Reworking a nanobody against a YafQ family toxin, one round at a time

The target is a YafQ family toxin from an actinomycete, the toxin half of a type II toxin-antitoxin system. Toxins of this family typically cut messenger RNA. The binder is a nanobody of 116 residues. Everything here, structures and outcomes alike, is computed; nothing has been measured in an assay, and whether any of these designs really binds is unknown.

Target sequence: MLLPEYTPAFARDIKKLQKKRVNLEHLKSVTELILENSPDSMEELRRRHRMHTLKGNWAGAKECHVANAGDWLLIWRTSKTHAYFLRTGTHDDLF
Starting nanobody: EVQLVESGGGLVQAGGSLRLFCAASGFTLSDYQMAWLRQAPGKRREWVALIQTSGSTGYADSVKDRFTISRDNAKNTVSLQMNSLKPEDTAIYFCARYKDFFIDLWGQGTQVTVSS

Folding the sequences together gives this model.
């Protein structure tokens, strides 16, 4: 299991979602899969959340879709020991 | 009123063991990601152990295989079993609650002192 770093940018994105009264349970579940970092959790991220590696300014970071419906993304990076949660929100908010 | 209260700290010789307890009141502890952090004299507060709502656990490299975080839902407590203690483990240990990715509640801390 990886150690979480909820970065300042991620924290600001969470506050925006809280102000909109967005239910964060899907996001919590996805972050738990990322922290687990097992073969099974990674397969779930690929299959259910369309996880992929970003390019360009985000090179080395991963992105997934938080829920089945809607435009809700999560961007993170990992090291051997940590998952760094970078941003969450819509495509327009992040790109 | 929501509250976390740590207990179980004390003086122990190197190689010894201690068990810390964190009692939650005013909320159901198992609904939240919970953590133990510590602060040694002159150092920043550092992450020690984490338990997710699912019950999955994580540890800092410095304590892995020596410390065990666990949760007792019936008693509404989280605990930290600390084995093979080293002088470097000397710190104030804090229990913390995460709410929506933020620590929003801290305990007062409990002192652990490991003598050589």
């Amino acid at each position: 299991m990886l150690l979480p770093e909820y970065t300042p940018a991620f924290a600001r994105d969470i506050k925006k979602l809280q102000k909109k009264r967005v239910n964060l349970e899907h996001l919590k579940s996805v972050t738990e899969l990322i922290l687990e970092n097992s073969p099974d959790s990674m397969e779930e991220l690929r299959r259910r959340h369309r996880m992929h590696t970003l390019k360009g300014n985000w090179a080395g970071a991963k992105e997934c879709h938080v829920a089945n419906a809607g435009d809700w993304l999560l961007i993170w990076r990992t090291s051997k020991t940590h998952a760094y949660f970078l941003r969450t929100g819509t495509h327009d908010d992040l790109f | 009123e929501v509250q976390l209260v740590e207990s179980g700290g004390g003086l122990v010789q190197a190689g010894g063991s201690l068990r810390l307890f964190c009692a939650a009141s005013g909320f159901t502890l198992s609904d939240y990601q919970m953590a133990w952090l510590r602060q040694a004299p002159g150092k920043r507060r550092e992450w020690v152990a984490l338990i997710q709502t699912s019950g999955s656990t994580g540890y800092a490299d410095s304590v892995k295989d020596r410390f065990t975080i666990s949760r007792d839902n019936a008693k509404n407590t989280v605990s930290l079993q600390m084995n093979s203690l080293k002088p470097e483990d000397t710190a104030i240990y804090f229990c913390a609650r995460y709410k929506d990715f933020f620590i929003d509640l801290w305990g007062q801390g409990t002192q652990v002192t490991v003598s050589s």

Residue numbers simply count along each chain as shown, not by an antibody numbering scheme.

The site on the target combines its N-terminal stretch, M1 to Y6, with two helices. One helix offers F10, I14 and Q18; the other runs from L24 to E36. The surface is largely greasy, with charges at K28, E32 and E36.

In the starting design, CDR3 does much of the work. The binder's F101 sits among the target's Y6, F10, I14, L27, K28 and T31, while D100 hydrogen-bonds to Q18 and pairs its charge with K28. CDR2 covers the N-terminus and the second helix: L50 lies on M1 and P4, T53 hydrogen-bonds to E32, and S56 to E36. In CDR1, Q33 hydrogen-bonds to Y6. Framework residue W47 rests on L3 and P4.

Each round names its changes first, so there is time to guess before reading on.

The first round tries S54→G/F102→L. S54, in CDR2, has no steady contact with the target; F102, in CDR3, lies against A11, I14 and K15. Grafting the pair onto the working design is predicted to loosen its grip on the target. The model settles on no clear placement, so the contacts cannot say which change matters. The working design stays as it is.

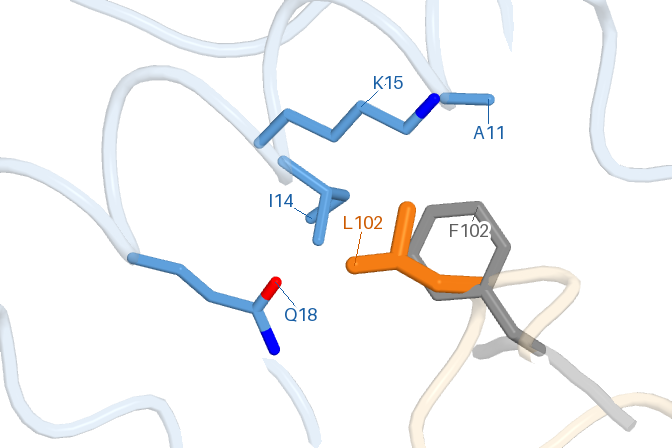
F102→L near the target's A11, I14, K15 and Q18, with the old side chain gray, the new one orange and the target's residues blue. These views use one predicted model apiece and draw its polar contacts as dashes; the discussion ignores those that don't recur across predictions.

Next comes S56→G/F101→Y. S56 hydrogen-bonds to the target's E36, and F101 fills the greasy pocket between the helices. The pair is predicted to leave the nanobody a far weaker binder, and no reliable arrangement emerges. Glycine cannot make the serine's side-chain hydrogen bond, and tyrosine brings a polar hydroxyl into greasy surroundings; either may contribute. Neither change is kept.

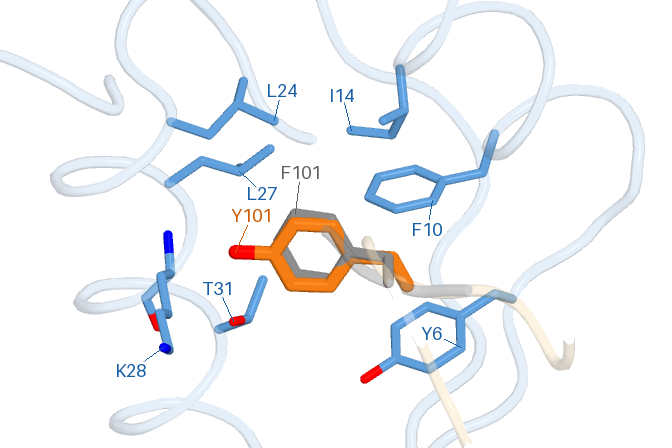
F101→Y among the target's Y6, F10, I14, L24, L27, K28 and T31.

The third round is Y59→W/Y98→K. Y59, in CDR2, only grazes L3, while Y98, in CDR3, lies against the target's Y6. If these are introduced, binding to the target is predicted to weaken severely. The new contacts cannot be read with confidence, but swapping an aromatic ring for a charged lysine beside Y6 is a plausible cause. The working design is unchanged.

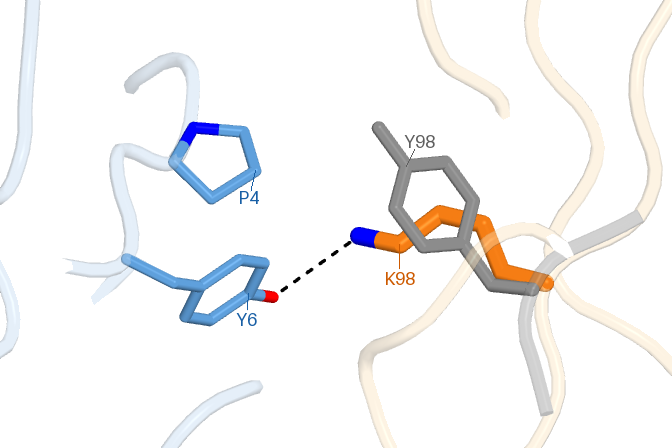
Y98→K beside the target's P4 and Y6.

Now S56→A/F102→A, which trims both the serine that bonds to E36 and the phenylalanine resting on A11, I14 and K15. With both installed, the nanobody is expected to prove an inferior binder. Its pose is uncertain. Alanine has no hydroxyl with which to replace the bond to E36, which may be part of the loss. Both changes are dropped.

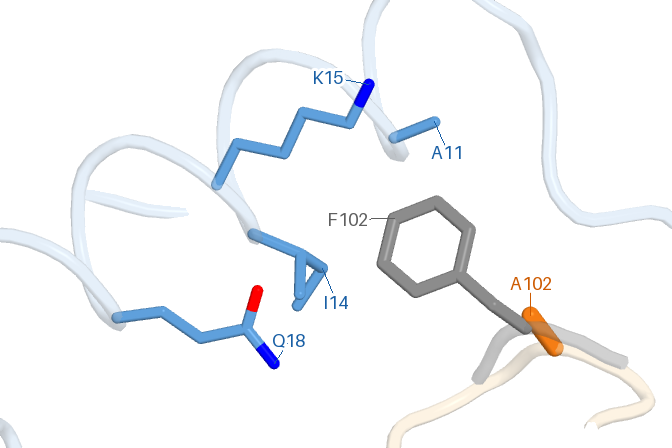
F102→A near the target's A11, I14, K15 and Q18.

L50→V/F102→L follows. L50 lies on the target's M1 and P4, and F102 is still on A11, I14 and K15. With these in place, the nanobody plausibly binds the target about as well as before. V50 now rests on L3 and P4, and L102 keeps only A11. Valine is smaller than leucine but still greasy, which probably suits the N-terminal patch. With no predicted gain, the working design carries on without them.

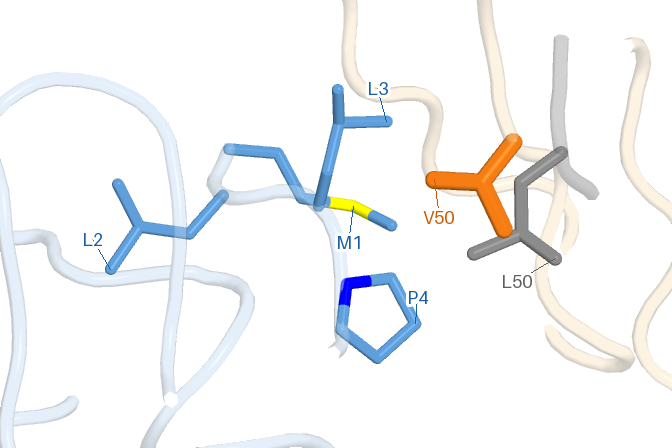
L50→V beside the target's M1, L2, L3 and P4.

Then Y59→F/F102→L. Y59 has its slight touch on L3, and F102 its three neighbors on the first helix. Grafting these onto the working design is predicted to loosen its grip on the target. No dependable pose comes back, and Y59's contact is too slight to explain the result. The design stays put.

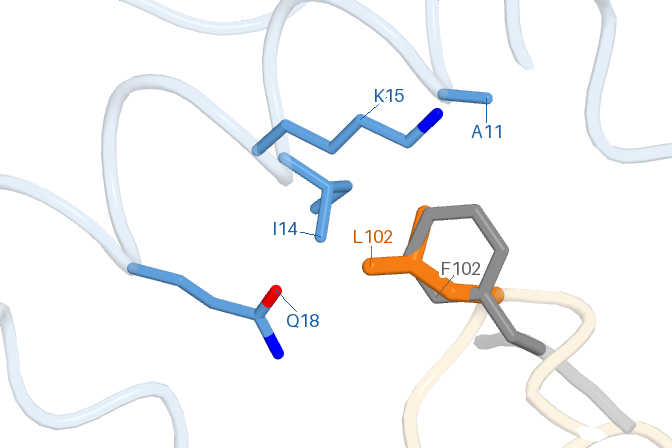
F102→L, this time paired with Y59→F, near the target's A11, I14, K15 and Q18.

S54→A/F101→L is next. S54 has no steady partner; F101 has the whole pocket around it. The pair is predicted to leave the nanobody a weaker binder, with its placement unresolved. Leucine is greasy too, but it lacks the aromatic ring, and that may be what the pocket misses. Neither change goes forward.

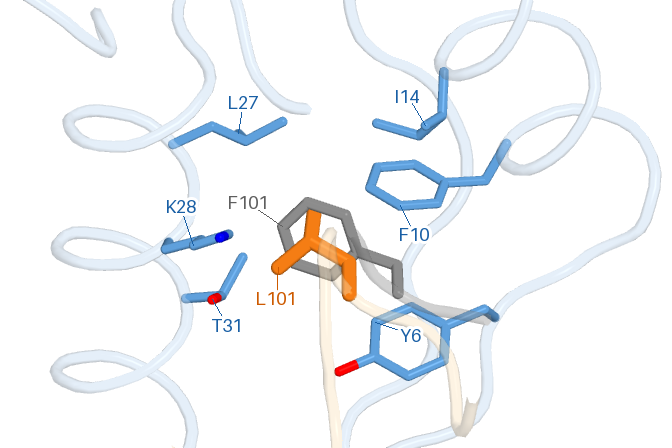
F101→L among the target's Y6, F10, I14, L27, K28 and T31.

Q33→M/F102→H changes two loops at once. Q33 hydrogen-bonds to the target's Y6, and F102 lies on A11, I14 and K15. If the two are introduced, binding is predicted to improve greatly. M33 now rests on L35, a greasy match that may help, while H102 has no steady contact. D31's backbone gains a hydrogen bond to K28 and F101 reaches L24, though D100 loses its charge pairing with K28. The round cannot separate the two changes, and both join the working design.

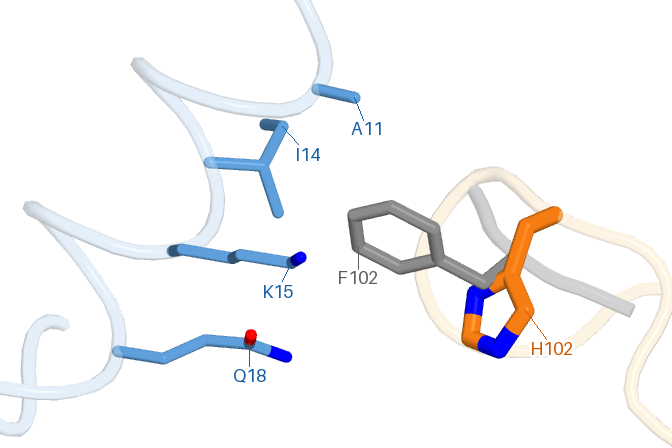
F102→H near the target's A11, I14, K15 and Q18.

On that new base comes L50→R/D100→S. L50 now covers M1, L3 and P4, and D100 keeps its hydrogen bond to Q18. With both installed, the nanobody is expected to prove a far inferior binder. The pose is not trustworthy. Arginine puts a charge where leucine met greasy residues, a likely source of trouble, though the loss of D100 may matter too. Both are discarded.

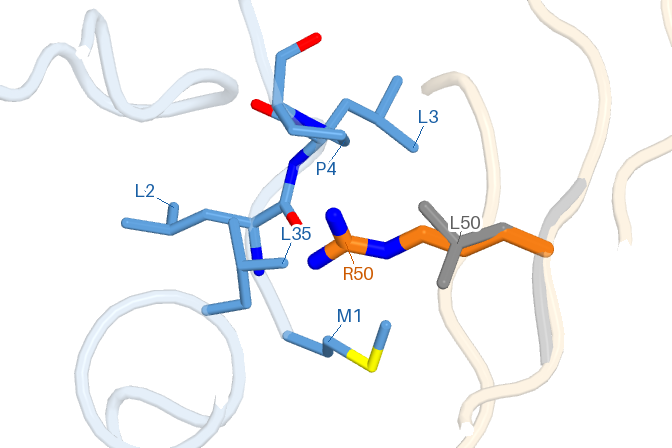
L50→R, laid onto the earlier design's pose, beside the target's M1, L2, L3, P4 and L35.

G58→L/Y59→T touches the edge of CDR2, where G58 brushes M1 and L3 and Y59 brushes L3. With these in place, the nanobody plausibly binds the target much worse. No firm placement survives. Leucine adds bulk where there was no side chain, which may crowd the loop, but the contacts do not prove it. The working design stands.

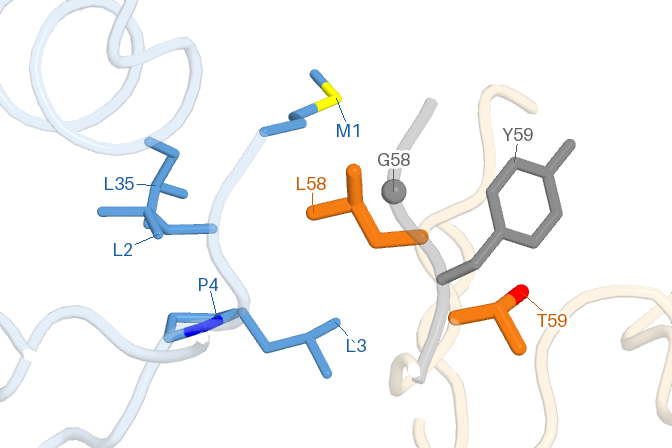
G58→L/Y59→T near the target's M1, L2, L3, P4 and L35.

Q52→I/T53→S stays in CDR2. Q52 lies against M1, E32 and L35, and T53 hydrogen-bonds to E32. Grafting the pair onto the working design is predicted to improve its grip on the target. I52 keeps M1 and E32 but gives up L35; S53 keeps the hydrogen bond, and M33 now also reaches P4. Greasy isoleucine may suit M1 better than polar glutamine does. Both changes are carried forward.

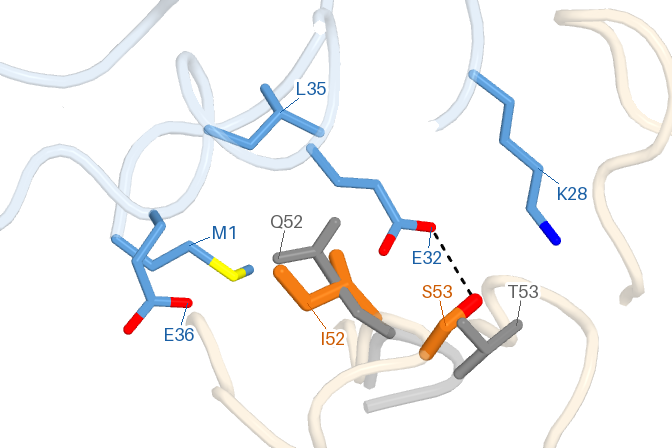
Q52→I/T53→S near the target's M1, K28, E32, L35 and E36.

D31→S/G58→D comes next. D31's backbone hydrogen-bonds to K28, and G58 brushes M1 and L3. The pair is predicted to leave the nanobody a far weaker binder. S31 loses its bond to K28, while D58 lies on M1, putting a negative charge against a greasy residue. Either could contribute, and neither is kept.

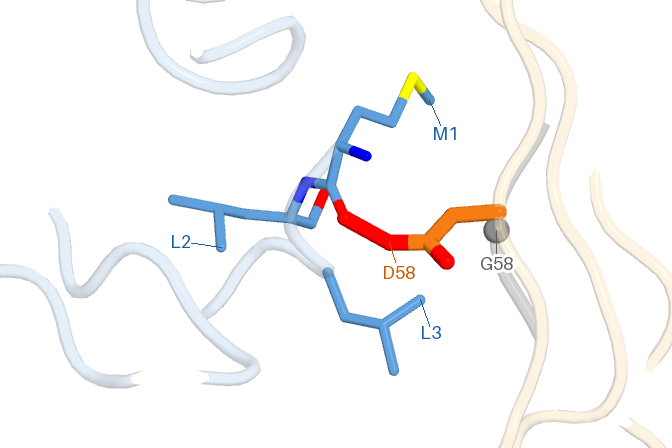
G58→D beside the target's M1, L2 and L3.

S56→F/F101→I revisits two familiar positions: the serine bonded to E36, and the phenylalanine in the pocket, which now includes L24. If these are introduced, binding is predicted to weaken drastically. The arrangement is too uncertain to read. Phenylalanine at 56 has no hydroxyl for E36, and isoleucine at 101 has no ring for the pocket. The working design is untouched.

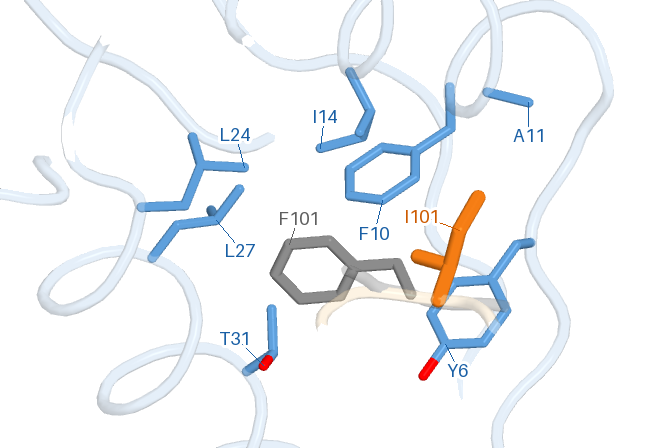
F101→I, paired with S56→F, among the target's Y6, F10, A11, I14, L24, L27 and T31.

S56→A/F101→I keeps the isoleucine but puts a small residue at 56, again replacing the bond to E36 and the ring in the pocket. With both installed, the nanobody is expected to prove a far inferior binder. This time the contacts are visible. I101 keeps Y6, F10 and I14 and adds A11, but loses L24, L27, K28 and T31. A56 merely grazes M1, the whole pose shifts, and M33 and Y98 both come away from Y6. Losing the ring probably leaves the pocket less well filled. Both changes are rejected.

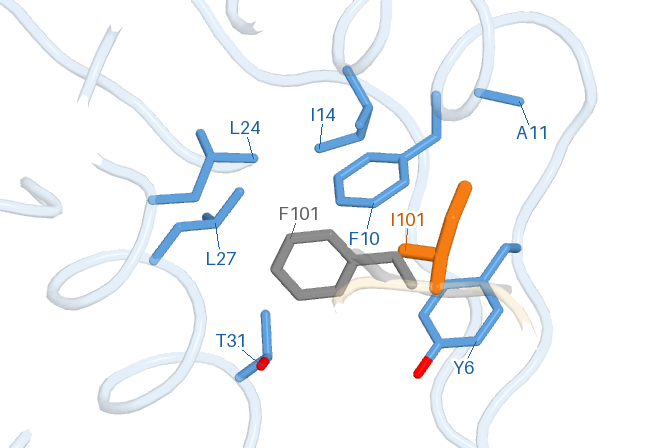
F101→I, paired with S56→A, among the target's Y6, F10, A11, I14, L24, L27 and T31.

Y32→F/L50→M is a gentler pair. Y32, in CDR1, just grazes K28; L50 covers M1, L3 and P4. With these in place, the nanobody plausibly binds the target about the same. F32 loses its faint touch, and M50 keeps M1 and P4 but not L3. Methionine is greasy like leucine, which fits the small effect. The working design keeps Y32 and L50.

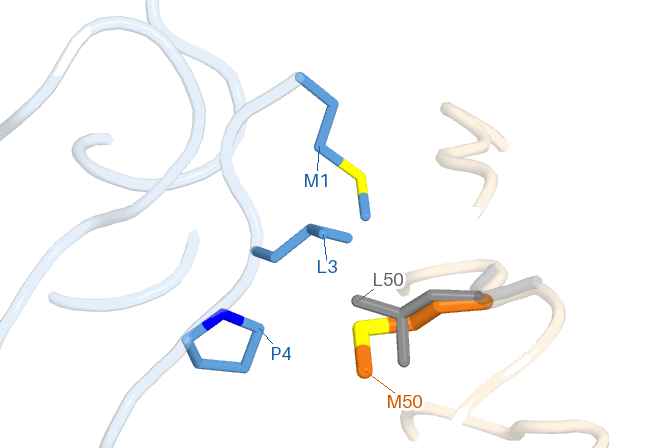
L50→M beside the target's M1, L3 and P4.

D31→N/S53→T follows. D31 offers its backbone to K28, and S53 hydrogen-bonds to E32. Grafting these onto the working design is predicted to improve its grip on the target. N31 keeps the backbone bond. T53 keeps the bond to E32, adds one from its own backbone, and lies against E32 as well, perhaps helped by threonine's extra methyl group. M33 turns from P4 and Y6 to E32 and L35, and D100 leaves L24. Both changes are kept, so position 53 is threonine again, as at the start.

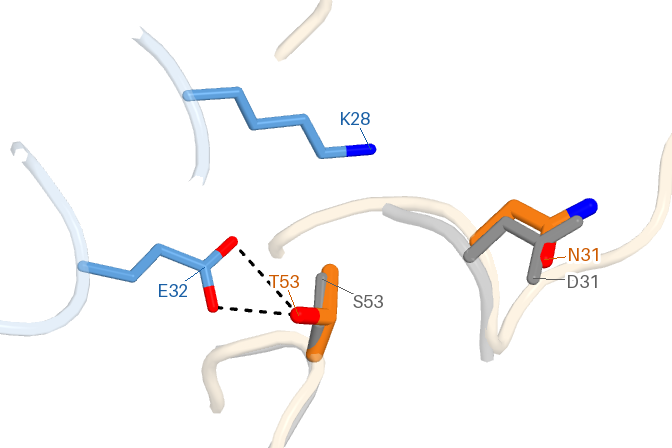
D31→N/S53→T beside the target's K28 and E32.

L50→N/G58→A returns to the N-terminal patch, where L50 covers M1, L3 and P4 and G58 brushes M1 and L3. The pair is predicted to leave the nanobody a weaker binder. N50 only grazes its old neighbors, though A58 now lies on M1 and L3 and S54 gains a hydrogen bond to E36. Polar asparagine is probably a poor match for this greasy patch. Neither change is adopted.

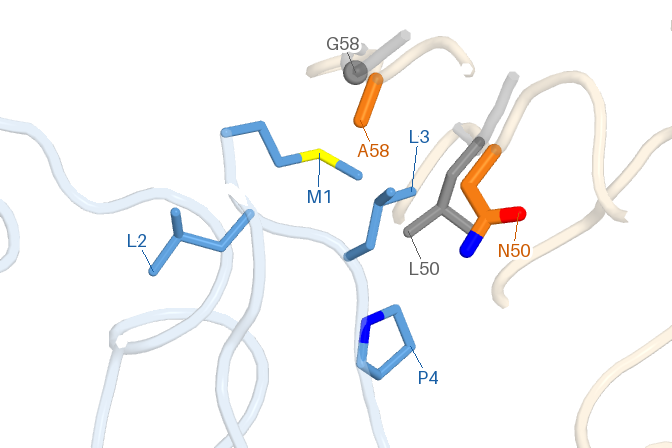
L50→N/G58→A near the target's M1, L2, L3 and P4.

M33→K/I52→Q alters two residues brought in by earlier rounds. M33 lies on E32 and L35, and I52 on M1 and E32. If these are introduced, binding is predicted to weaken drastically. K33 hydrogen-bonds to Y6, Q52 regains L35, and D100 pairs with K28 once more, yet the backbone bonds from N31 and T53 disappear. Lysine also gives up the greasy contact with L35, a possible part of the loss. The working design remains.

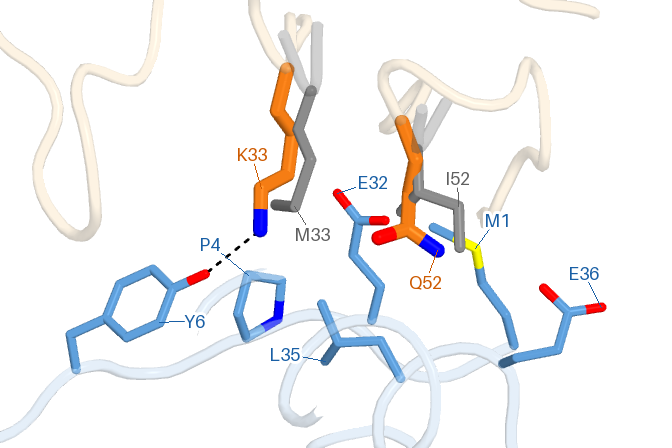
M33→K/I52→Q near the target's M1, P4, Y6, E32, L35 and E36.

That makes the working design the overall best. It differs from the start by D31→N, Q33→M, Q52→I and F102→H, and is predicted to bind far better.

Final nanobody: EVQLVESGGGLVQAGGSLRLFCAASGFTLSNYMMAWLRQAPGKRREWVALIITSGSTGYADSVKDRFTISRDNAKNTVSLQMNSLKPEDTAIYFCARYKDFHIDLWGQGTQVTVSS

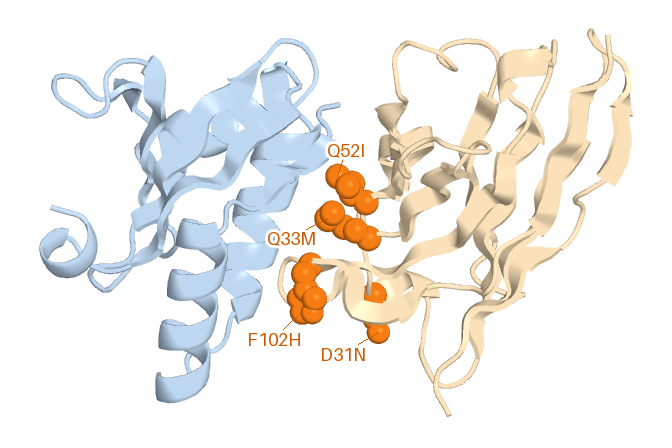
The whole final complex, with the target pale blue, the binder pale orange, and the side chains that differ from the start shown as orange spheres.

What does this target want from a binder? The predictions favor an aromatic anchor in the pocket between the helices. F101 fills it, and every round that replaces it, with tyrosine, leucine or isoleucine, does worse, though always alongside another change. Y98 supports it against P4 and Y6; the one round with lysine there fares badly.

Over M1, L3 and P4, position 50 favors a greasy side chain: valine and methionine appear in rounds that hold level, arginine and asparagine in rounds that fall. W47 covers the same patch but is never varied. Isoleucine at 52 and methionine at 33 belong to the best design, and reverting 52 while placing lysine at 33 is costly.

Along the second helix, the favored partners for E32 and E36 are small hydroxyl side chains: threonine or serine at 53, and serine at 56, where glycine, alanine and phenylalanine all appear in losing rounds. Position 31 does well when its backbone reaches K28, as aspartate and asparagine allow. D100, bonded to Q18, is best left alone, though its only test is shared with arginine at 50.

Avoid charge on the N-terminal patch, and leave G58 and Y59 as they are, since every round that alters either one loses. Position 102 is less clear: leucine gives mixed results, and histidine sits in the best design without touching the target. Because the changes always came in pairs, these remain leanings rather than proofs.